Engineer: A tryptophan on a β-strand stands out in this site, with acidic residues nearby. The target is a DUF6985 domain-containing protein from Pirellulaceae, possibly just one domain of it.

Target sequence: MRIVTLLQLRLGSFSLSKGMSALTIEIPLLGRMTRDRQFSNWLCSEPIAVPFLNDQIGEFTLESYEQDRAKEDFHATIANLLAARPEVLEEIEPYLFQYYEDCQNFVEEEDEVRIDTPKDVWKFVRIEPSFMISRRGYGDEKVYVSFGGGVEWEEEHGLQIVMREGKEVVKIGPYDGHLTNSDAFDDETLENVIYVRVGQ

Starting nanobody: QVQLVESGGGLVQAGGSLRLSCGASGTIFGIYALGWYRQASGKQRELVASISPAGNTEYADSVKGRFTISRDNAKNTVYLQMNSLKPEDTAVYYCKAVNRRFRDTTEYWGQGTQVTVSS

A model of the two together, with the target as the first chain:
């Protein structure tokens, strides 16, 4: 009861105190957006079900949407992501296993995480349904979706998954925030490389 | 832990240029948004420029067209190119890194580098 009351007071008080300067922004399929307290160019959604994650409740953050000259690209990306089917997870699986394999090359035997087949990898993964939607500042300058999670074989850096236009998986690996491996490594030959092998 | 070390500050004539660098030690990919802030004597610290891992930049109105932020991911370094410097740009410049991974709002700050623009 107290936690719910405190949250309600914070949301209500904050909204009222921001009058004219805090104009409400509605985005197709996401509804009402709230401005981030730390980064004013971030808009955050209310909780929404994410179908390809079996309707797990997630939230969306849009970077620099208000100043973008082609807002329709954000709308299309959101629609694509919400229409994504569970088969996307099957596309991700082999790359997750490669990431696991590379990390195991550098651990002591007693610290090993044992995964026998690629399909078992998901038992060691937790997806965080927090989606960052950004226009890429390099390369094709399209809108991308980045989200992440935890993996038991690499707890410090976890997992990042990036989907070009919300429909094409283009980057999987340790979380570094970049939208492509070509951006992450300043190497154009990596534009279409989903996972960069390490220790091979 | 990330440690940030600024360099490139100094004394410069009005109209001149300086390039600030901020080297990061530790794991760089834990840093998702990088920025430069400045604090003039007796004033509040203010954002000068920021760049996200996606390459999105933001600039204070007072520096647009004169300053350029960039990042070199291979060297774990962020830069601020400052052109057409004015006396009002005199301040201590701080590098900041913000880790926004999974609602983590951990901030890292450098020690600062002095920029003095003489008229």
């Amino acid at each position: 009861m107290r936690i719910v009351t405190l949250l309600q007071l914070r949301l209500g008080s904050f909204s009222l105190s921001k009058g004219m300067s805090a104009l409400t922004i509605e985005i197709p399929l996401l509804g009402r957006m709230t401005r981030d307290r730390q980064f004013s160019n971030w808009l955050c959604s209310e909780p929404i079900a994410v179908p390809f994650l079996n309707d797990q409740i997630g939230e969306f953050t849009l970077e620099s949407y208000e100043q973008d000259r082609a807002k329709e690209d954000f709308h299309a990306t959101i629609a694509n992501l919400l229409a994504a089917r569970p088969e996307v997870l099957e596309e991700i699986e082999p790359y997750l296993f490669q990431y696991y394999e590379d990390c195991q090359n550098f651990v002591e035997e007693e610290d090993e995480v044992r995964i026998d087949t690629p399909k078992d990898v998901w038992k060691f993964v937790r997806i965080e349904p927090s989606f960052m939607i950004s226009r890429r500042g390099y390369g094709d300058e399209k809108v991308y979706v980045s989200f992440g999670g935890g993996v038991e074989w690499e707890e410090e850096h976890g997992l990042q998954i990036v989907m070009r236009e919300g429909k094409e998986v283009v980057k999987i690996g340790p979380y570094d925030g970049h939208l492509t491996n070509s951006d992450a490594f300043d190497d154009e030959t990596l534009e279409n490389v989903i996972y960069v092998r390490v220790g091979q | 832990q990330v440690q940030l070390v600024e360099s490139g500050g100094g004394l410069v004539q009005a109209g001149g240029s300086l390039r600030l660098s901020c080297g990061a030690s530790g794991t760089i990919f834990g840093i998702y948004a990088l920025g430069w802030y400045r604090q003039a004597s007796g004033k509040q610290r203010e954002l000068v420029a920021s760049i996200s891992p996606a390459g999105n930049t933001e600039y204070a109105d007072s520096v647009k067209g004169r300053f350029t932020i960039s990042r070199d991911n291979a060297k774990n370094t962020v830069y601020l190119q400052m052109n057409s410097l004015k006396p009002e740009d005199t301040a201590v410049y701080y590098c900041k890194a913000v880790n926004r991974r999974f609602r983590d709002t951990t901030e890292y700050w450098g020690q600062g580098t002095q920029v003095t623009v003489s008229s």

How does the nanobody sit?

Analyst: Its CDR3 lies against that tryptophan, target Trp42, and neighboring Phe39, with salt bridges to target Asp36 and Glu59. CDR2 hydrogen-bonds to target Glu63. All structures and binding outcomes here are computer predictions, not measurements. Numbering is sequential along each chain, not by an antibody scheme.

Engineer: The first trial makes Gly55Asn and Glu58Thr in CDR2. What happens?

Analyst: The pair is predicted to impair binding. Position 55 stays peripheral and Thr58 settles against target Asn41, but binder Ala54 loses its backbone hydrogen bond to target Gly137. Replacing the flexible glycine may disturb the loop, though neither mutation is isolated. The starting design stays.

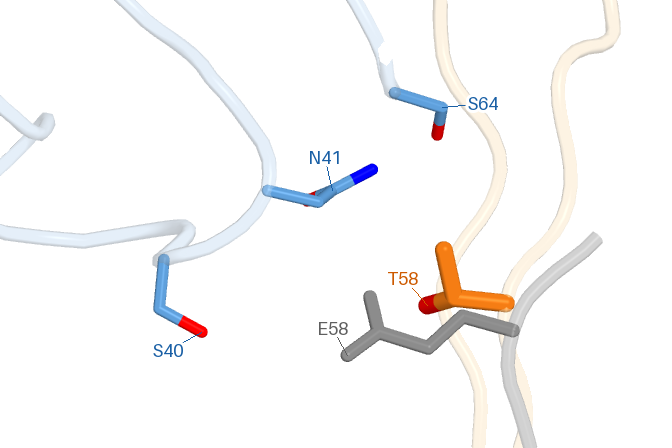
Glu58Thr near target Ser40, Asn41 and Ser64, with the old side chain gray, the new one orange and target residues blue. In every panel, a dashed line is a polar contact in that particular model; the discussion ignores those that don't recur across predictions.

Engineer: What about Tyr32His in CDR1, with Ser52Asn and Thr57Asn in CDR2?

Analyst: Predicted binding is essentially unchanged, so they are not kept. The pose shifts and His32 reaches target Trp42 and Met132, where tyrosine had no lasting contact. Asn52 preserves the bond to target Glu63, and position 57 stays uninvolved. Binder Arg101 loses its bonds to the target backbone, perhaps offsetting the gains.

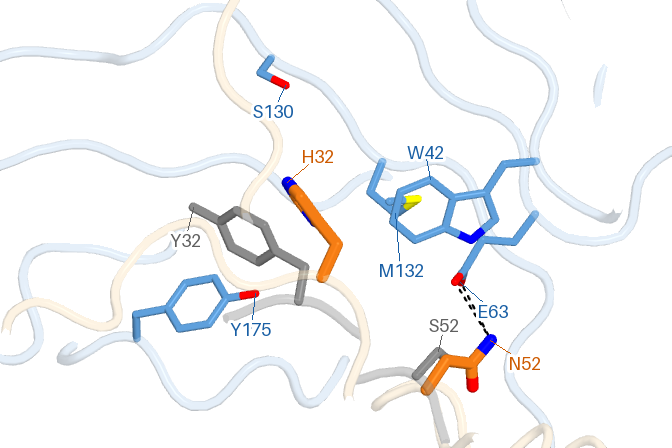
Tyr32His and Ser52Asn with target Trp42, Glu63 and Met132, the old binder overlaid on the new pose.

Engineer: And Phe29Leu in CDR1?

Analyst: It makes no real difference to predicted binding and is dropped. Neither side chain holds a contact with the target.

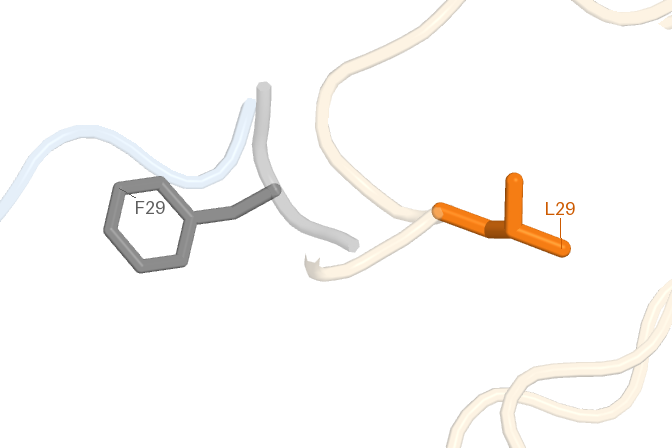
Phe29Leu, with the old binder overlaid on the new pose and no target residue close enough to draw.

Engineer: How does Ser52Asn fare with Phe102Leu in CDR3?

Analyst: Together they are predicted to impair binding. Ser52 bonded to target Glu63, and Phe102 rested against target Glu128, Gly148 and Gly149. The variant cannot be placed reliably, so contacts offer no explanation. It is discarded.

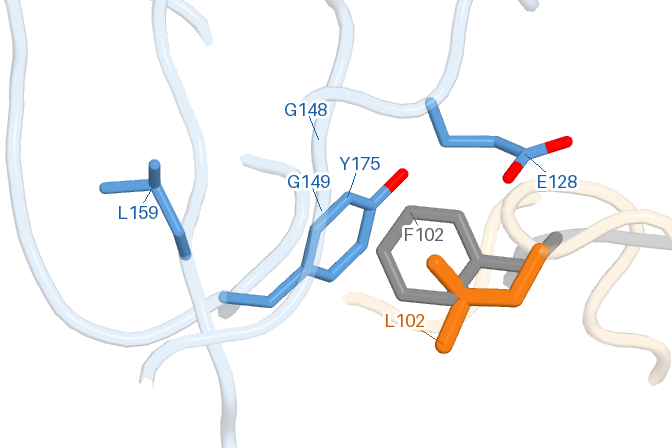
Phe102Leu near target Glu128, Gly148 and Gly149.

Engineer: What does Arg100Lys do in CDR3?

Analyst: Binding is predicted to hold level. Lysine keeps contact with target Trp42 but gives up arginine's salt bridge to Asp36, hydrogen bond to Qln38's side of the loop and contact with Phe39. Those interactions seem dispensable here, but arginine stays.

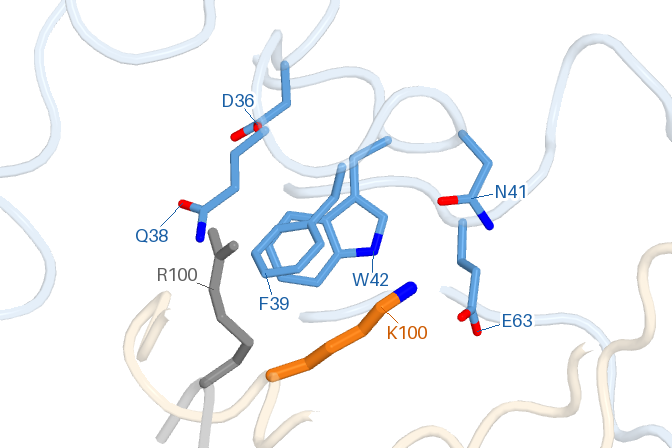
Arg100Lys with target Asp36, Gln38, Phe39 and Trp42.

Engineer: Next come Ala54Tyr in CDR2 and Arg103His in CDR3.

Analyst: These are predicted to impair binding and are set aside. Ala54 sat against target Leu179, and Arg103 paired with target Glu59. The new placement is uncertain, so crowding by tyrosine and the loss of charge are only possible causes.

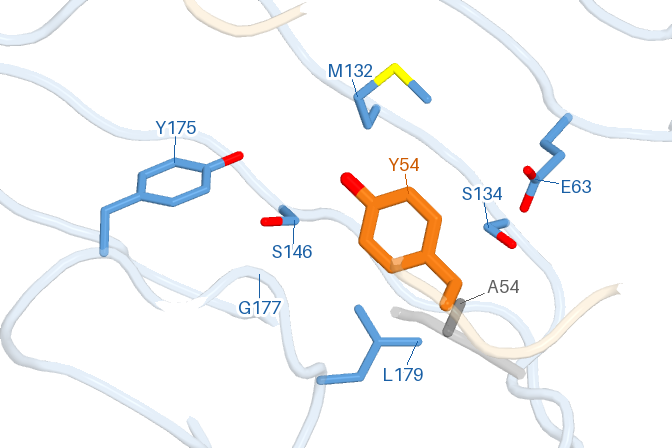
Ala54Tyr near target Glu63, Ser134 and Leu179.

Engineer: And Ala54Gly alone?

Analyst: That is predicted to impair binding severely, and no dependable pose emerges. Alanine's methyl group may both fill the space beside target Leu179 and steady the backbone that bonds to Gly137. Glycine would do neither, and alanine stays.

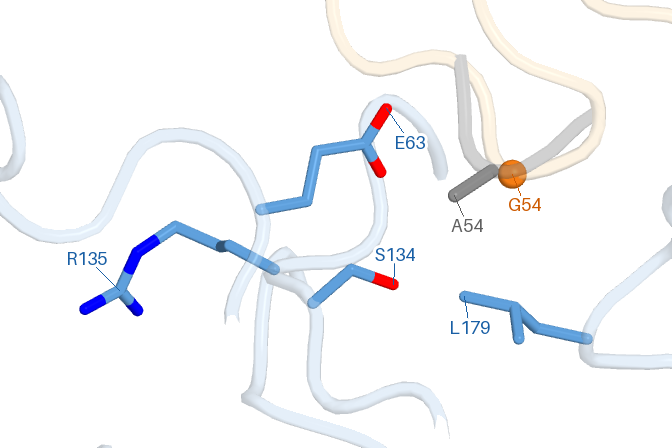
Ala54Gly near target Ser134, Arg135 and Leu179.

Engineer: What about Ser52Tyr?

Analyst: It too is predicted to impair binding badly, again without a reliable pose. Serine and asparagine can both bond to target Glu63 from here, whereas a tyrosine ring is probably too large. The starting design remains the best design so far.

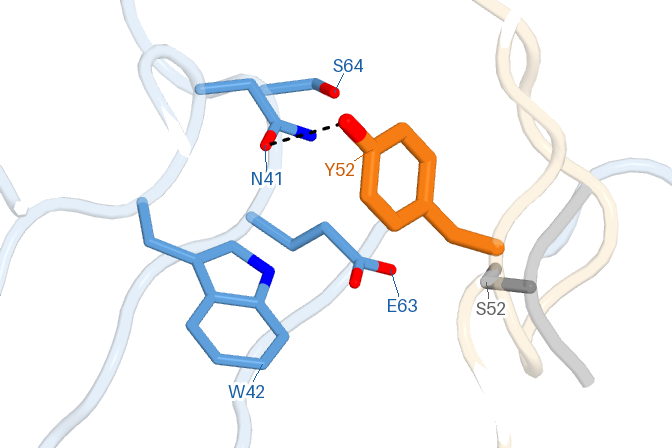
Ser52Tyr near target Asn41, Trp42 and Glu63.

Engineer: Now Tyr32His is paired with Phe102Leu.

Analyst: This pair is predicted to improve binding and becomes the best design so far. The contacts don't show why. His32 has no persistent partner, Leu102 only grazes target Ser130 after losing phenylalanine's contacts, and binder Arg101 loses its bonds to the target backbone. Neither mutation can take sole credit.

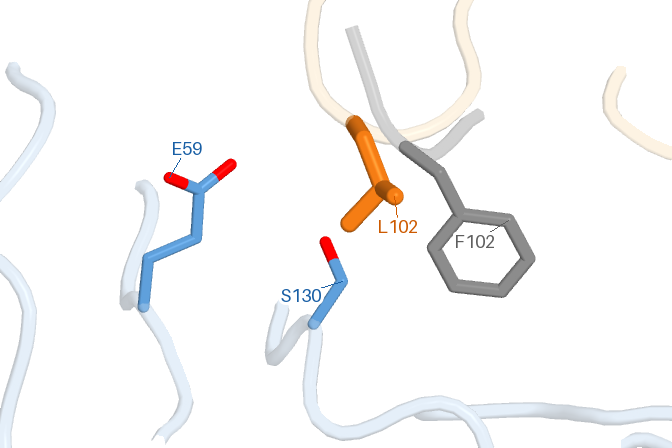
Phe102Leu with target Glu59 and Ser130, the old binder overlaid on the new pose.

Engineer: On that design, what follows from Gly30Phe in CDR1, Pro53Asn in CDR2 and Arg103Phe in CDR3?

Analyst: They are predicted to improve binding, and all carry forward. The pose shifts. Phe103 trades the salt bridge with target Glu59 for contact with Pro47 and Glu59, plus a backbone hydrogen bond to the latter. Position 30 still skims target Tyr175, and position 53 still meets Gly177. Binder Lys96 gains a bond to the backbone of target Gln38, and binder Asp72 no longer sits close to the like-charged target Asp186. An aromatic ring against proline is plausibly helpful, but the credit cannot be divided.

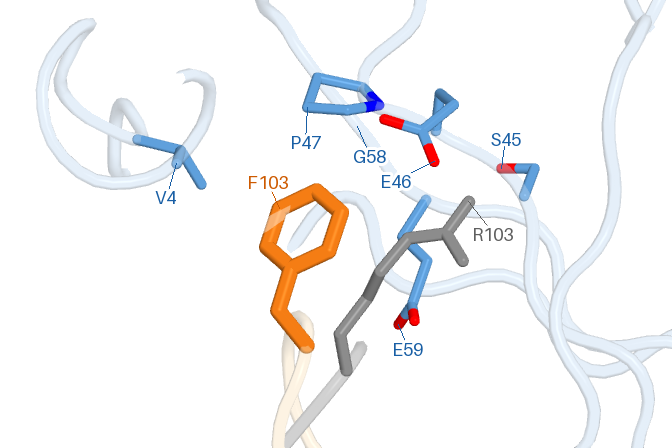
Arg103Phe with target Pro47, Gly58 and Glu59, the old binder overlaid on the new pose.

Engineer: How about Val98Ala in CDR3?

Analyst: It is predicted to impair binding sharply, so valine stays. Alanine still touches target Phe39 and Trp42, but probably fills the space beside their rings less well. Binder Lys96 also loses its bond to target Gln38, and binder Ala54 its contact with Leu179.

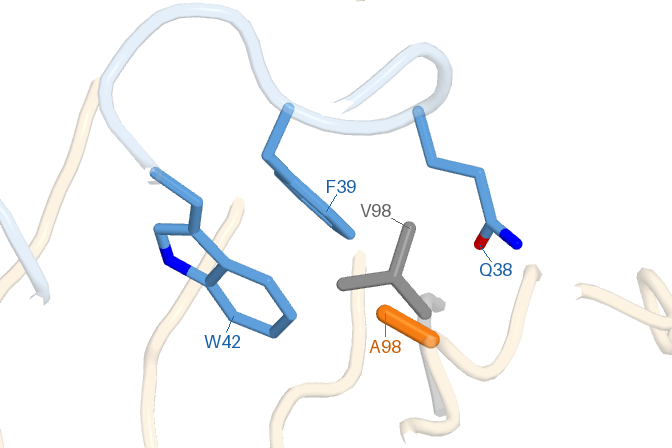
Val98Ala with target Gln38, Phe39 and Trp42.

Engineer: And Arg101Lys in the same loop?

Analyst: Predicted binding stays much the same, and arginine is retained. Its salt bridge with target Glu128 gives way to a glancing contact, while binder Leu102 gains a backbone bond to that glutamate, which may compensate.

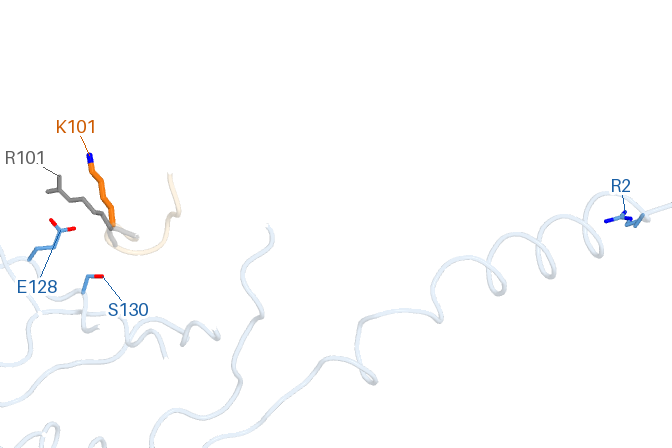
Arg101Lys near target Glu128 and Ser130.

Engineer: What does Arg100Lys do in this background?

Analyst: Here it is predicted to improve binding, giving a new best design so far. Arginine bridged target Asp36 and Glu59 and touched Trp42 and Cys44. Lysine keeps Glu59 and Trp42 and lies against Thr61 and Met132, while binder Leu102 and Phe103 gain contacts along the Glu59 strand. The slimmer side chain may fit the shifted pose better, which would explain why the same mutation was neutral earlier.

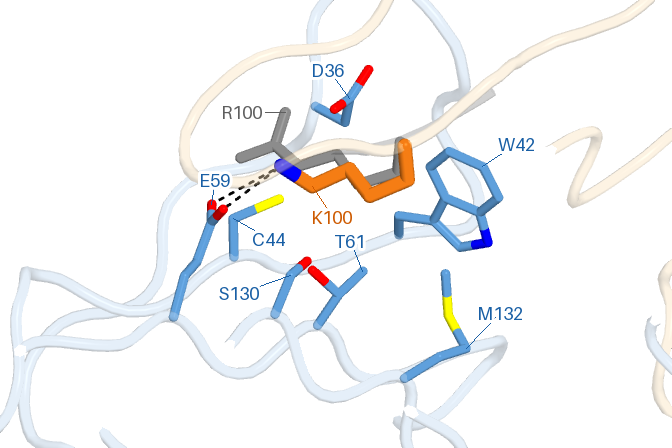
Arg100Lys with target Asp36, Trp42, Glu59, Thr61 and Met132.

Engineer: Next are Phe30Gly and Leu34Met in CDR1, with Phe103Gly.

Analyst: The set is predicted to impair binding greatly and is rejected. Gly30 only brushes target Tyr175, where phenylalanine had come to rest. Gly103 loses the close fit against target Pro47, Gly58 and Glu59, and the backbone bond too. Position 34 stays out of contact. Removing either ring could be responsible.

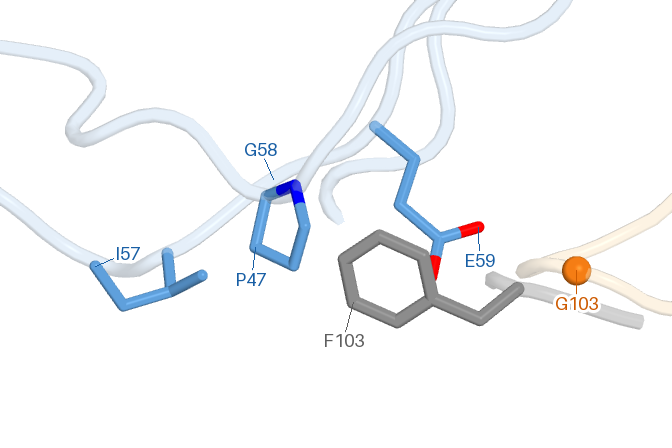
Phe103Gly near target Pro47, Gly58 and Glu59.

Engineer: And Phe103Gly with Glu107Asp, also in CDR3?

Analyst: Again the prediction is heavily impaired binding, and neither is kept. Asp107 swaps contact with target Gln38 for a salt bridge to Arg37, but Gly103 detaches and binder Lys100 loses target Glu59 and Met132. Phe103Gly is common to both losses, which suggests the ring matters without isolating it.

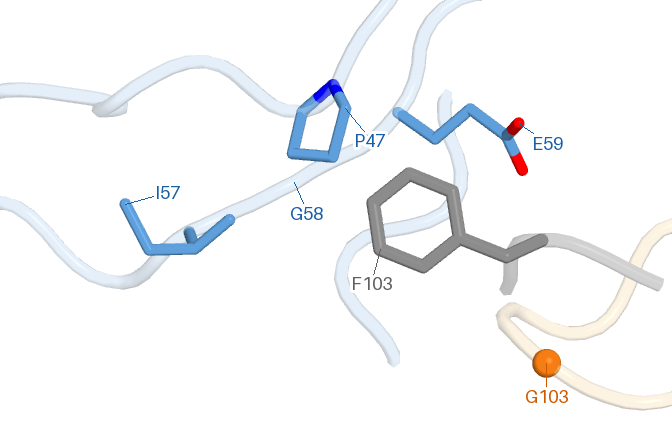
Phe103Gly beside target Pro47, Ile57, Gly58 and Glu59.

Engineer: What about Asn56Gln in CDR2?

Analyst: No clear change in binding is predicted, so asparagine stays. The longer amide keeps the bond to the backbone of target Arg135 and leans against that residue, but loses the bond to Glu63, apparently an even trade.

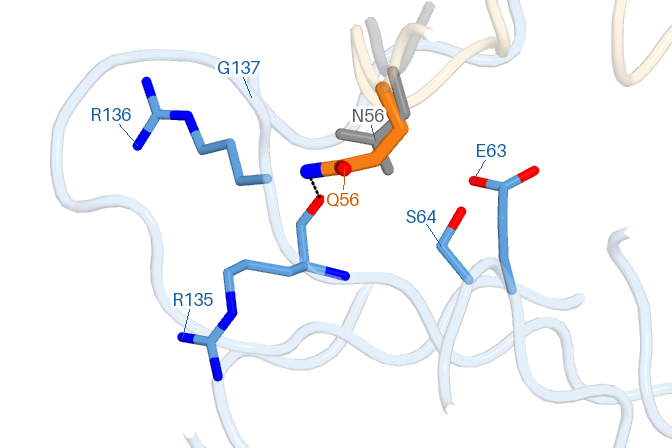
Asn56Gln with target Glu63, Arg135 and Gly137.

Engineer: And Ile31Leu and Ala33Val in CDR1, with Thr57Ile in CDR2?

Analyst: They leave predicted binding about level and are not adopted. Val33 adds target Trp42 to alanine's contact with Phe39, position 31 still only skirts Tyr175, and position 57 stays clear. Binder Ser50 loses target Phe39 and binder Asn53 its bond to Tyr175, perhaps cancelling the gain.

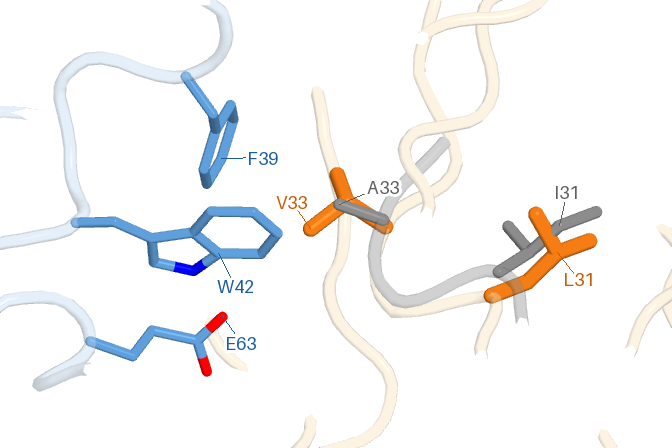
Ala33Val and Ile31Leu with target Phe39, Trp42 and Glu63.

Engineer: Which design comes out best overall?

Analyst: The one carrying Gly30Phe, Tyr32His, Pro53Asn, Arg100Lys, Phe102Leu and Arg103Phe. It is predicted to bind far better than the start, with a confidently modelled interface.

Final nanobody: QVQLVESGGGLVQAGGSLRLSCGASGTIFFIHALGWYRQASGKQRELVASISNAGNTEYADSVKGRFTISRDNAKNTVYLQMNSLKPEDTAVYYCKAVNKRLFDTTEYWGQGTQVTVSS

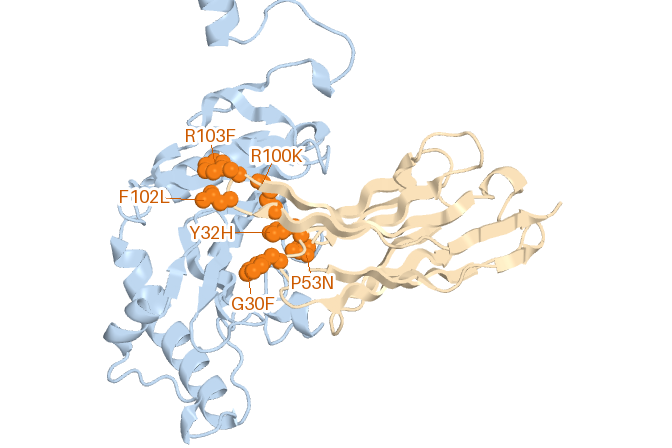
The whole final complex, target pale blue and binder pale orange, with side chains that differ from the start as orange spheres.

Engineer: So what does this target want from a binder?

Analyst: The predictions favor covering target Phe39 and Trp42 with binder Val98, assisted by His32 and Ala33. In the final pose they prefer lysine at 100, lying along target Trp42 and Met132 with its charge at Glu59. Leu102 and an aromatic Phe103 cover the strand around target Glu59 and nearby Pro47, while Phe30, His32 and Asn53 surround target Tyr175, though their separate contributions are unresolved.

In CDR2, the predictions favor a small hydrogen-bonding residue at 52 for target Glu63, and alanine at 54 beside Leu179. Position 56 tolerates either amide, and 101 either arginine or lysine. They disfavor tyrosine at 52, glycine at 54, alanine at 98 and probably glycine at 103. Despite the site's acidic residues, close fit appears to count for more than extra salt bridges.